# Shaping a nanobody against UPF0235 protein A3K64_00845

The target, UPF0235 protein A3K64_00845: MKINVIVIPNAKDSEVIKIDETNYKVRVDAPALDGKANKRLIEILSEYFKVQKSLISIIKGLKGKNKIIEIDM

The starting binder, a 126-residue nanobody: QVQLQESGGGLVQAGGSLRLSCAASGNISSIHEVGWYRQAPGKERELVASILGKSIKNYADSVKGRFTISRDNAKNTVYLQMNSLKPEDTAVYYCAARKSTGVPGFGTKPSDWDYWGQGTQVTVSS

Modelled complex:
């Protein structure tokens, strides 16, 4: 499964906002620095989808706020 | 089985604050989401706030900025800090919990929740 995620870093709390079946907005409680937000995003998505972190990958947008995420469910 | 025990309800003046507690006991390792619902007289239960997994929070629009959900894993307790209370917040507040075997994401309706507490009355006077 592939989804589009808009990431908002430096949030006080983590939040997941489902826009539709393939589009999400995720508030990440980590800085956009040294991959910290990307790592935290994977943790958040792992909890949200109930899928192991190893089955979640950022396939586009590693450095940007708009990401394509692959989830092997 | 999981048991949920609410506490912290009561009577408070408008503008005041209360903190609700929900202590969980039993087979709590199976719980994926804990949340607060409320039901005012003549109305349906509505979601107030929930916490999914360890950290993912959800709030009803009517309480954002005023209410904060948090958890203390050592005590197996979820808190609802209610600030800037209004008369329209008057309701019975229910703690609810949902097993990890349910659908992904947040519970969206009362039937998604496996365990319910008995409720605690919150009354906000004008």
């Amino acid at each position: 499964m592939k989804i589009n995620v808009i990431v908002i870093p430096n949030a006080k709390d983590s939040e997941v906002i489902k826009i539709d079946e393939t589009n999400y907005k995720v508030r990440v409680d980590a800085p956009a620095l040294d991959g910290k937000a990307n790592k935290r995003l994977i943790e958040i998505l792992s909890e949200y989808f109930k899928v192991q972190k190893s089955l979640i990958s950022i396939i586009k947008g590693l450095k940007g706020k708009n990401k394509i995420i692959e989830i092997d469910m | 089985q999981v048991q949920l025990q609410e506490s912290g309800g009561g009577l408070v003046q408008a503008g005041g604050s209360l903190r609700l507690s929900c202590a969980a006991s039993g087979n709590i390792s199976s719980i994926h989401e804990v949340g607060w619902y409320r039901q005012a007289p003549g109305k349906e239960r509505e979601l107030v706030a929930s916490i999914l997994g360890k950290s993912i929070k959800n709030y009803a629009d009517s309480v954002k900025g005023r209410f904060t959900i948090s958890r203390d894993n050592a005590k197996n307790t979820v808190y609802l800090q209610m600030n800037s209370l209004k008369p329209e917040d008057t309701a019975v507040y229910y703690c609810a919990a949902r097993k990890s075997t349910g659908v992904p994401g947040f519970g969206t309706k009362p039937s998604d929740w496996d365990y319910w507490g008995q409720g605690t009355q919150v009354t906000v006077s004008s």

The target site combines helical residues Arg40, Ile44, Glu47, Tyr48 and Phe49, strand residues Glu15 and Val16, and loop residues Asp13, Ser14 and Lys50. Numbering is sequential along each chain, with no antibody scheme.

All structures and outcomes here are computed, not measured. Each candidate changes the running best, initially the starting binder, whose placement on the target is uncertain.

## 1. Gly105Arg

Q: Does Gly105Arg, in CDR3, damage the predicted interface?

A: Yes, binding likely suffers. Neither version docks convincingly, so contacts cannot say why. Glycine stays.

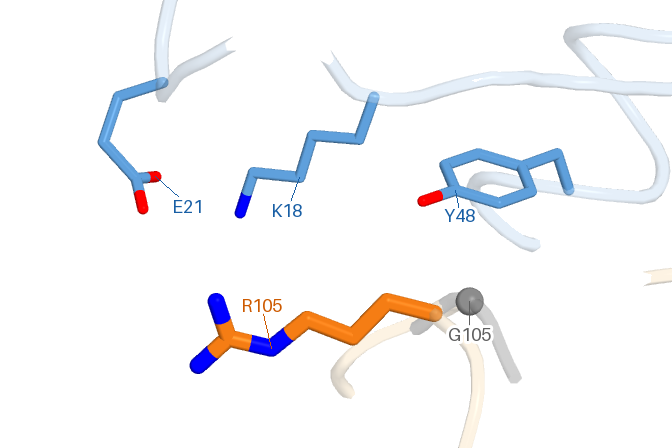
Gly105Arg with target Lys18, Glu21 and Tyr48, showing the old side chain in gray, the new in orange and target residues in blue. In every panel, a dashed line is a polar contact in that particular model; the text goes by what most predictions agree on, which may be fewer bonds.

## 2. His32Tyr + Ser55Asn

Q: Is His32Tyr + Ser55Asn an upgrade or a downgrade?

A: A predicted upgrade, and the new running best. A defined pose appears. In CDR1, Tyr32 hydrogen-bonds to the backbone of target Glu47 and Tyr48 and rests against Lys50. In CDR2, Asn55 hydrogen-bonds to target Asp29 and Arg40. Since the changes arrive together, neither can claim the credit.

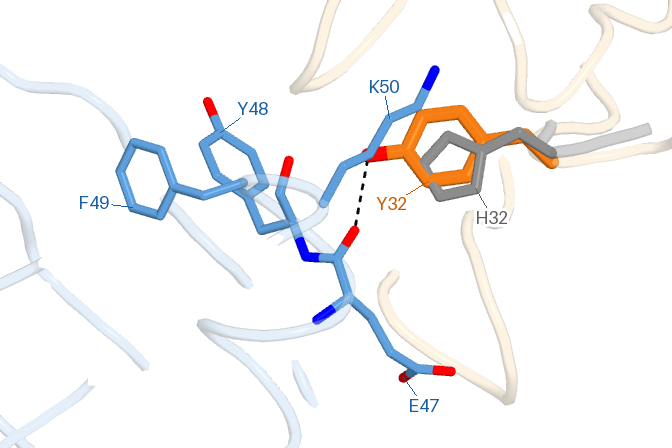
His32Tyr with target Glu47, Tyr48, Phe49 and Lys50.

## 3. Lys99Arg

Q: Does Lys99Arg improve or worsen predicted binding?

A: Neither; it looks neutral. This CDR3 lysine only grazes target Lys50 and arginine finds no lasting contact, so little seems at stake. Lysine stays.

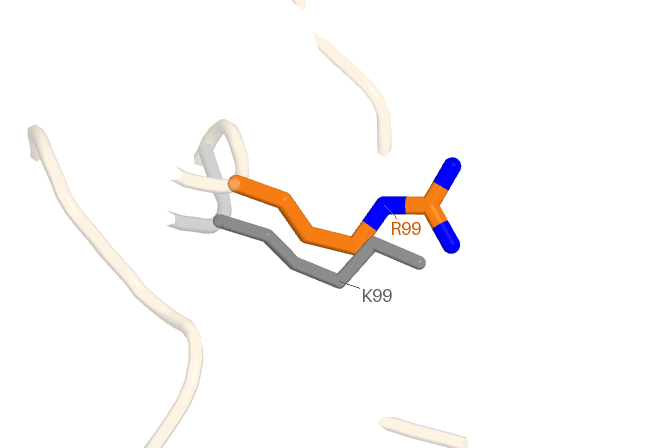
Lys99Arg, with no target residue near enough to draw.

## 4. Ser100Trp

Q: What happens to affinity when Ser100Trp enters CDR3?

A: Predicted affinity rises, and the change is kept. Serine's backbone hydrogen bond to target Lys50 gives way to tryptophan lying against that residue, plausibly because a broad ring suits lysine's long hydrocarbon stem.

Elsewhere, binder Leu52 moves from target Glu47 to Tyr48, and binder Ile56 gains target Glu15 and Glu47. Hydrogen bonds from binder Tyr32 and Gly102 to target Glu47 and Lys50, respectively, disappear.

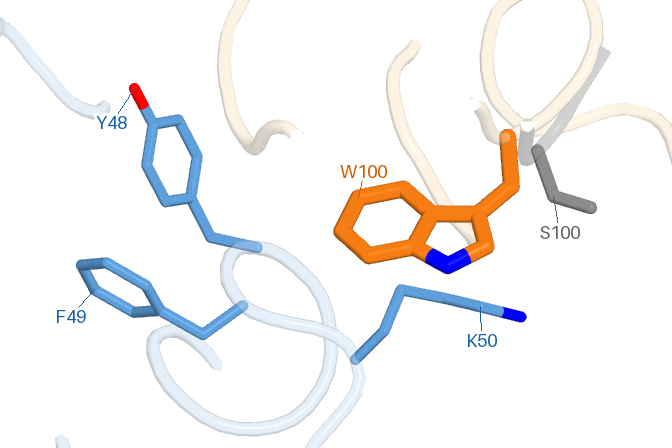
Ser100Trp with target Tyr48, Phe49 and Lys50, the old binder overlaid on the new pose.

## 5. Glu33Gln

Q: Does Glu33Gln, in CDR1, harm the interface?

A: Yes, binding likely weakens. Neither side chain steadily touches the target, and binder Phe106 even gains contact with target Tyr48, so the contacts leave the loss unexplained. Glutamate stays.

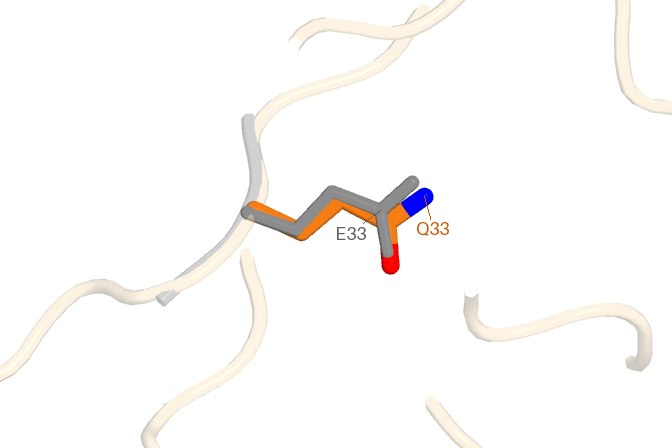
Glu33Gln, with no target residue within drawing range.

## 6. Trp100Phe

Q: For binding, is Trp100Phe a step up or down?

A: A predicted step down. Phenylalanine still leans on target Lys50, and binder Asn55 gains hydrogen bonds to target Ser14 and Arg40. The smaller ring may cover the lysine less well. Tryptophan stays.

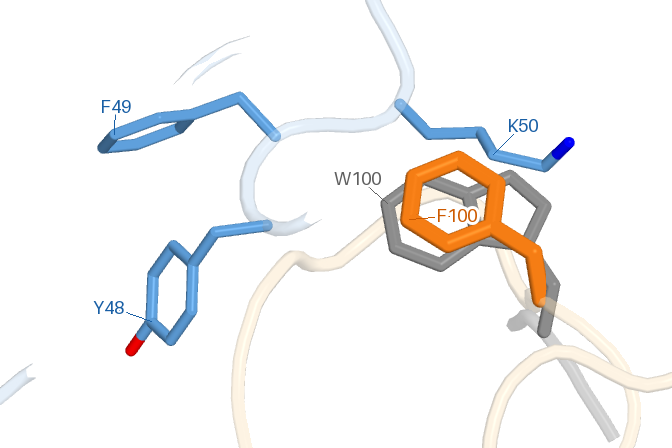
Trp100Phe with target Tyr48, Phe49 and Lys50.

## 7. Tyr59His

Q: Does Tyr59His help or hurt binding?

A: It helps in the prediction, becoming the running best. This CDR2 tyrosine brushes target Asp13 and Glu15, whereas histidine makes no consistent contact. No new interaction accounts for the gain.

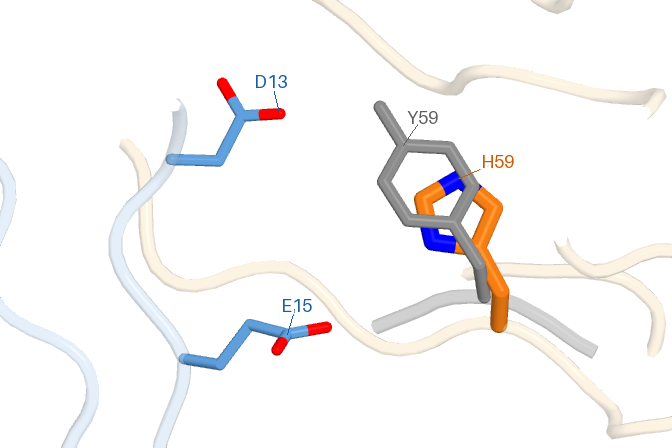
Tyr59His with target Asp13 and Glu15.

## 8. Pro104Ile

Q: How does affinity respond to Pro104Ile in CDR3?

A: Predicted affinity falls sharply. Proline nestles against target Tyr48 and Phe49; isoleucine keeps both and adds Met73. Proline's ring restrains the backbone, which may matter more than extra reach, and it is retained.

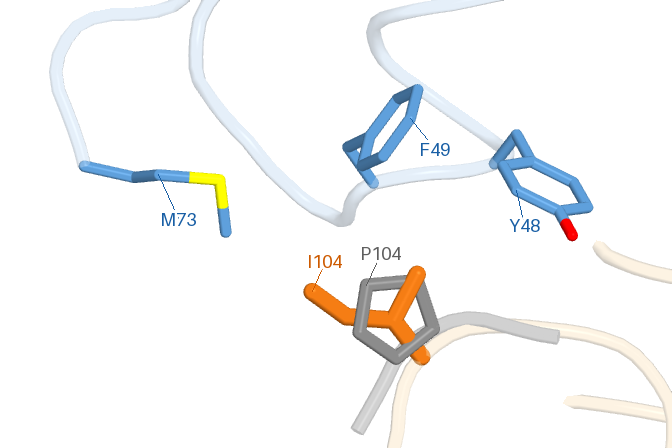
Pro104Ile with target Tyr48, Phe49 and Met73.

## 9. Trp100Ser

Q: Does Trp100Ser damage the interface?

A: Yes, binding likely suffers badly. Serine recovers its backbone hydrogen bond to target Lys50, and binder Tyr32, Asn55 and Gly102 regain hydrogen bonds too. However, the ring's packing goes, binder Ile56 and Pro104 lose target Tyr48, and binder Lys54 loses its packing against target Glu47. Close packing apparently outweighs these bonds, so tryptophan remains.

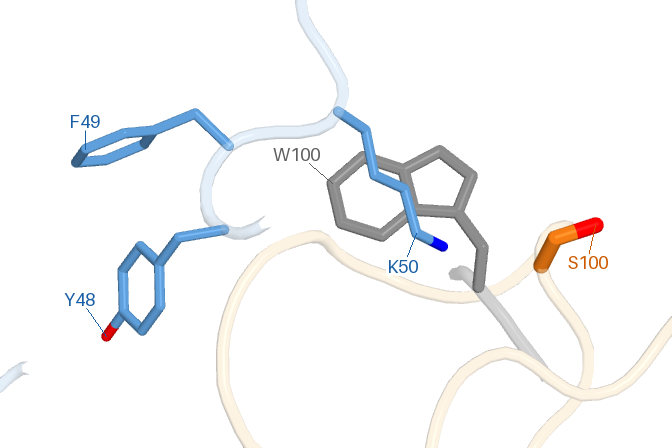
Trp100Ser with target Tyr48, Phe49 and Lys50.

## 10. Gly105Thr

Q: Is Gly105Thr an upgrade or a downgrade?

A: A large predicted downgrade. Both residues merely skim target Tyr48. Binder Pro104 and Phe106 gain interactions with that tyrosine and binder Asn55 bonds to target Asp29, but binder Lys54 and Ile56 lose packing against target Glu47 and Tyr48, respectively. As arginine also fares worse here, the loop may need glycine's small size or backbone freedom. Glycine stays.

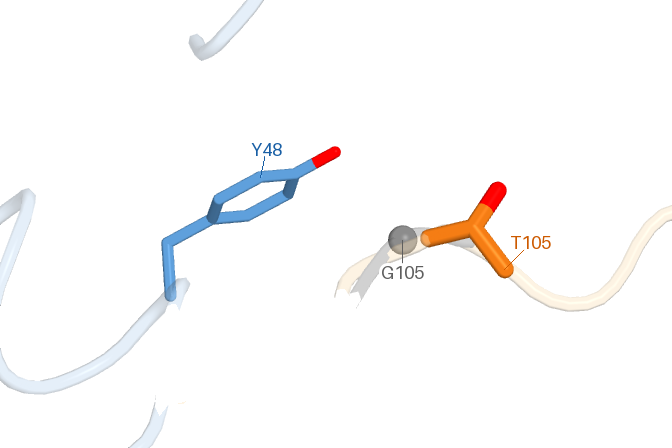
Gly105Thr with target Tyr48.

## 11. Pro104Leu

Q: Does Pro104Leu improve or worsen binding?

A: It greatly worsens predicted binding. Proline's fit against target Tyr48 and Phe49 gives way to an uncertain pose. Leucine and isoleucine are both hydrophobic, so proline's shape is probably what counts. It stays.

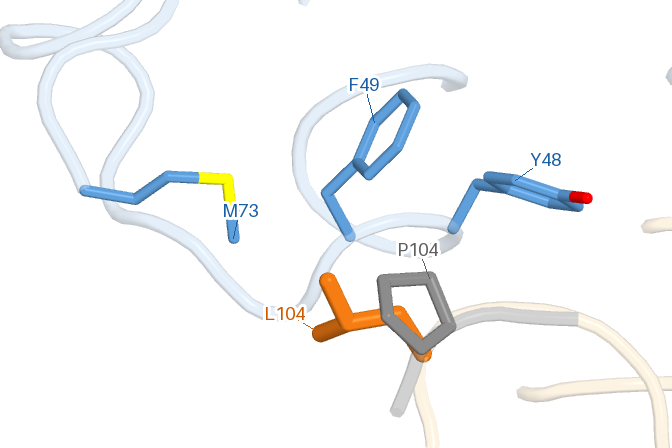
Pro104Leu with target Tyr48, Phe49 and Met73.

## 12. Ile56Asp

Q: What does Ile56Asp, in CDR2, do to affinity?

A: Predicted affinity drops steeply. Isoleucine bridges strand and helix, touching target Glu15, Val16, Ile44, Glu47 and Tyr48; with aspartate, no reliable pose emerges. A negative charge probably suits neither the hydrophobic patch nor its flanking glutamates. Isoleucine stays.

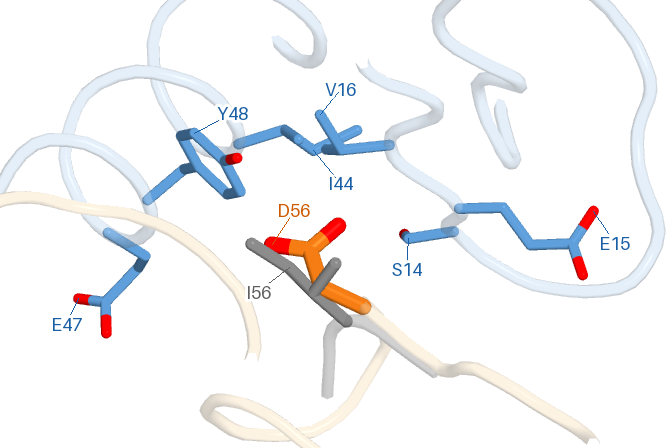
Ile56Asp overlaid on the earlier pose, with target Glu15, Val16, Ile44, Glu47 and Tyr48.

## 13. Ile56Tyr + Trp100Asp

Q: Does Ile56Tyr + Trp100Asp harm the interface?

A: Yes, binding likely suffers severely, and the pair is dropped. The binder's placement becomes uncertain. Tyrosine may crowd isoleucine's niche, and aspartate has no ring to lay against target Lys50, but their effects cannot be separated.

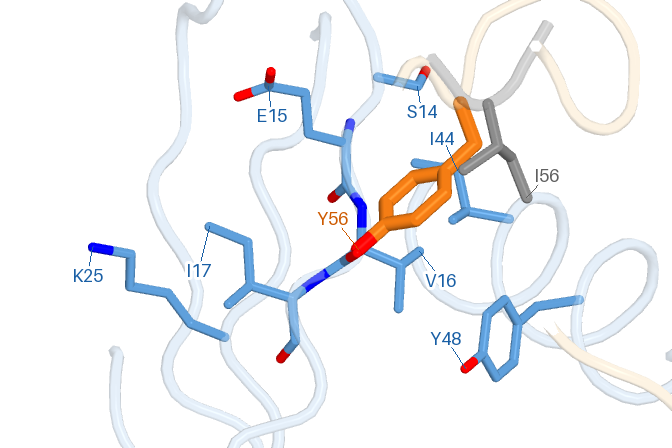
Ile56Tyr overlaid on the earlier pose, with target residues including Val16, Ile44 and Tyr48.

## 14. Asn55His

Q: Is Asn55His a step up or down?

A: A big step down in predicted binding. Asparagine lightly touches target Ser14; histidine meets target Leu55 in a shifted pose. Binder Tyr32 and Lys54 lose their packing against target Lys50 and Glu47, respectively. The ring may be too bulky for the original spot, and the change is discarded.

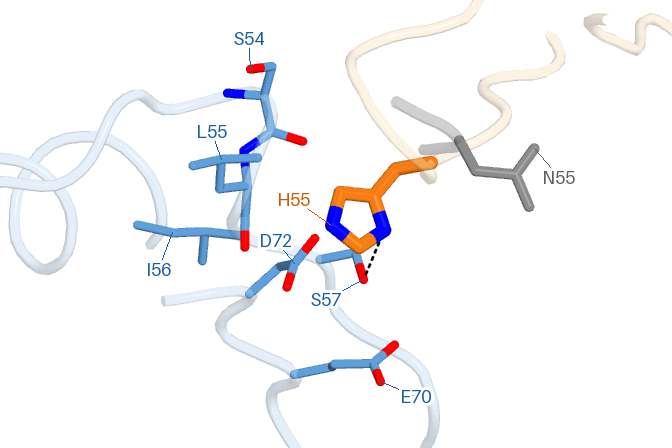
Asn55His with target Ser54, Leu55, Ile56 and Ser57, the old binder overlaid on the new pose.

## 15. Phe106Met

Q: Does Phe106Met, in CDR3, help or hurt?

A: It hurts predicted binding. Phenylalanine grazes target Val16 and Tyr48, methionine only Tyr48, and binder Lys54 stops resting against target Glu47. Such light contacts offer no firm explanation. Phenylalanine stays.

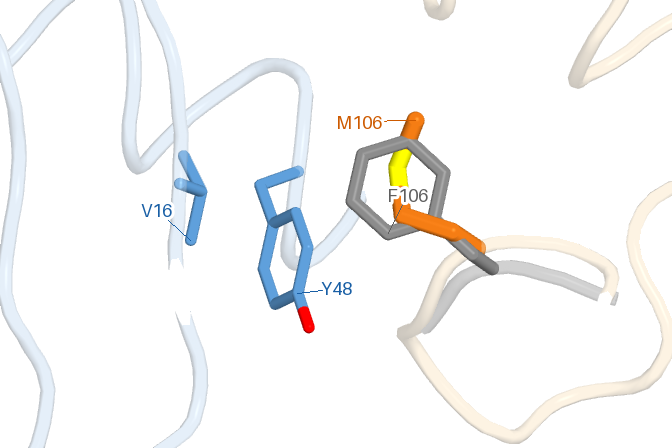
Phe106Met with target Val16 and Tyr48.

## 16. Asn55Ser

Q: What happens to affinity with Asn55Ser?

A: Predicted affinity rises greatly, giving a new running best. Where asparagine just brushes target Ser14, serine hydrogen-bonds through its backbone to target Ser14 and Glu47, and through its side chain to Arg40 and Glu47. Binder Lys54 loses its packing against that glutamate.

The small hydroxyl side chain probably fits where asparagine and histidine cannot. The starting binder has this serine too, so its value seems to depend on the other changes.

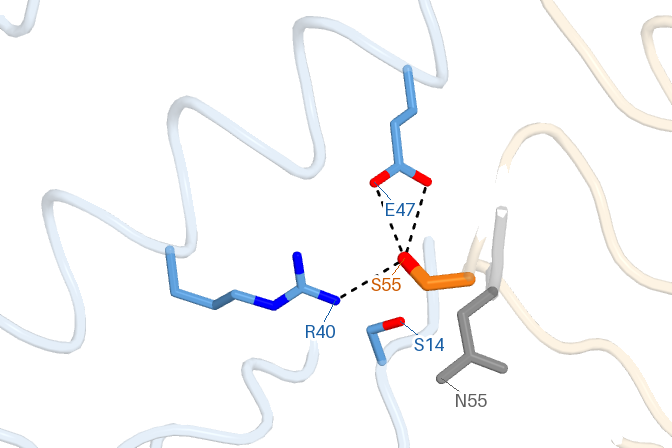
Asn55Ser with target Ser14, Arg40 and Glu47.

## 17. Phe106Ile

Q: Does Phe106Ile damage the interface?

A: No, binding likely holds. Phenylalanine's faint contacts with target Val16 and Tyr48 vanish at little cost, suggesting that they contribute little here. The running best is unchanged.

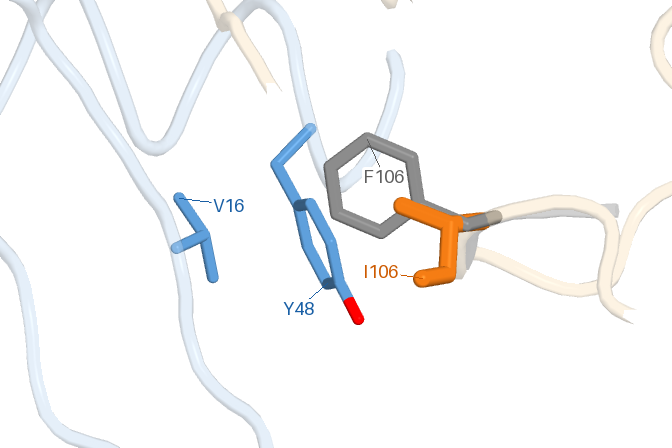
Phe106Ile with target Val16 and Tyr48.

## The resulting design

Candidate 16 is the overall best, carrying His32Tyr + Tyr59His + Ser100Trp, with position 55 back to serine. It has a confidently modelled interface and far better predicted binding than the start.

Its sequence: QVQLQESGGGLVQAGGSLRLSCAASGNISSIYEVGWYRQAPGKERELVASILGKSIKNHADSVKGRFTISRDNAKNTVYLQMNSLKPEDTAVYYCAARKWTGVPGFGTKPSDWDYWGQGTQVTVSS

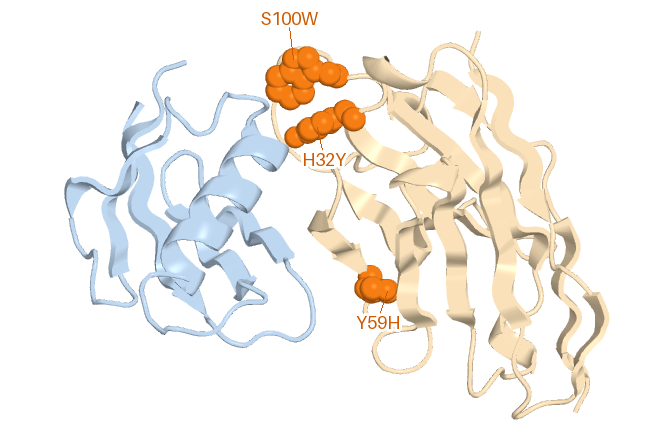
The final complex, with the target pale blue, the binder pale orange and side chains differing from the start as orange spheres.

## What this target wants

The predictions favor a closely fitted CDR2. Small, polar Ser55 bonds with target Ser14, Arg40 and Glu47, while hydrophobic Ile56 fills the space around target Val16, Ile44 and Tyr48. Binder Leu52 touches target Tyr48, and the backbone of binder Lys54 bonds to target Glu47. Binder Lys57 forms a salt bridge with target Asp13 and a backbone hydrogen bond with target Ser14.

Around the end of the helix, they favor rings: binder Tyr32 and Trp100 against target Lys50, and binder Pro104 against target Tyr48 and Phe49. In the binder, Gly105, Glu33 and His59 are also preferred, although contacts do not establish why.

They disfavor larger side chains at binder position 55, negative charge at 56, smaller residues at 100, branched replacements for proline at 104, arginine or threonine at 105, and methionine at 106.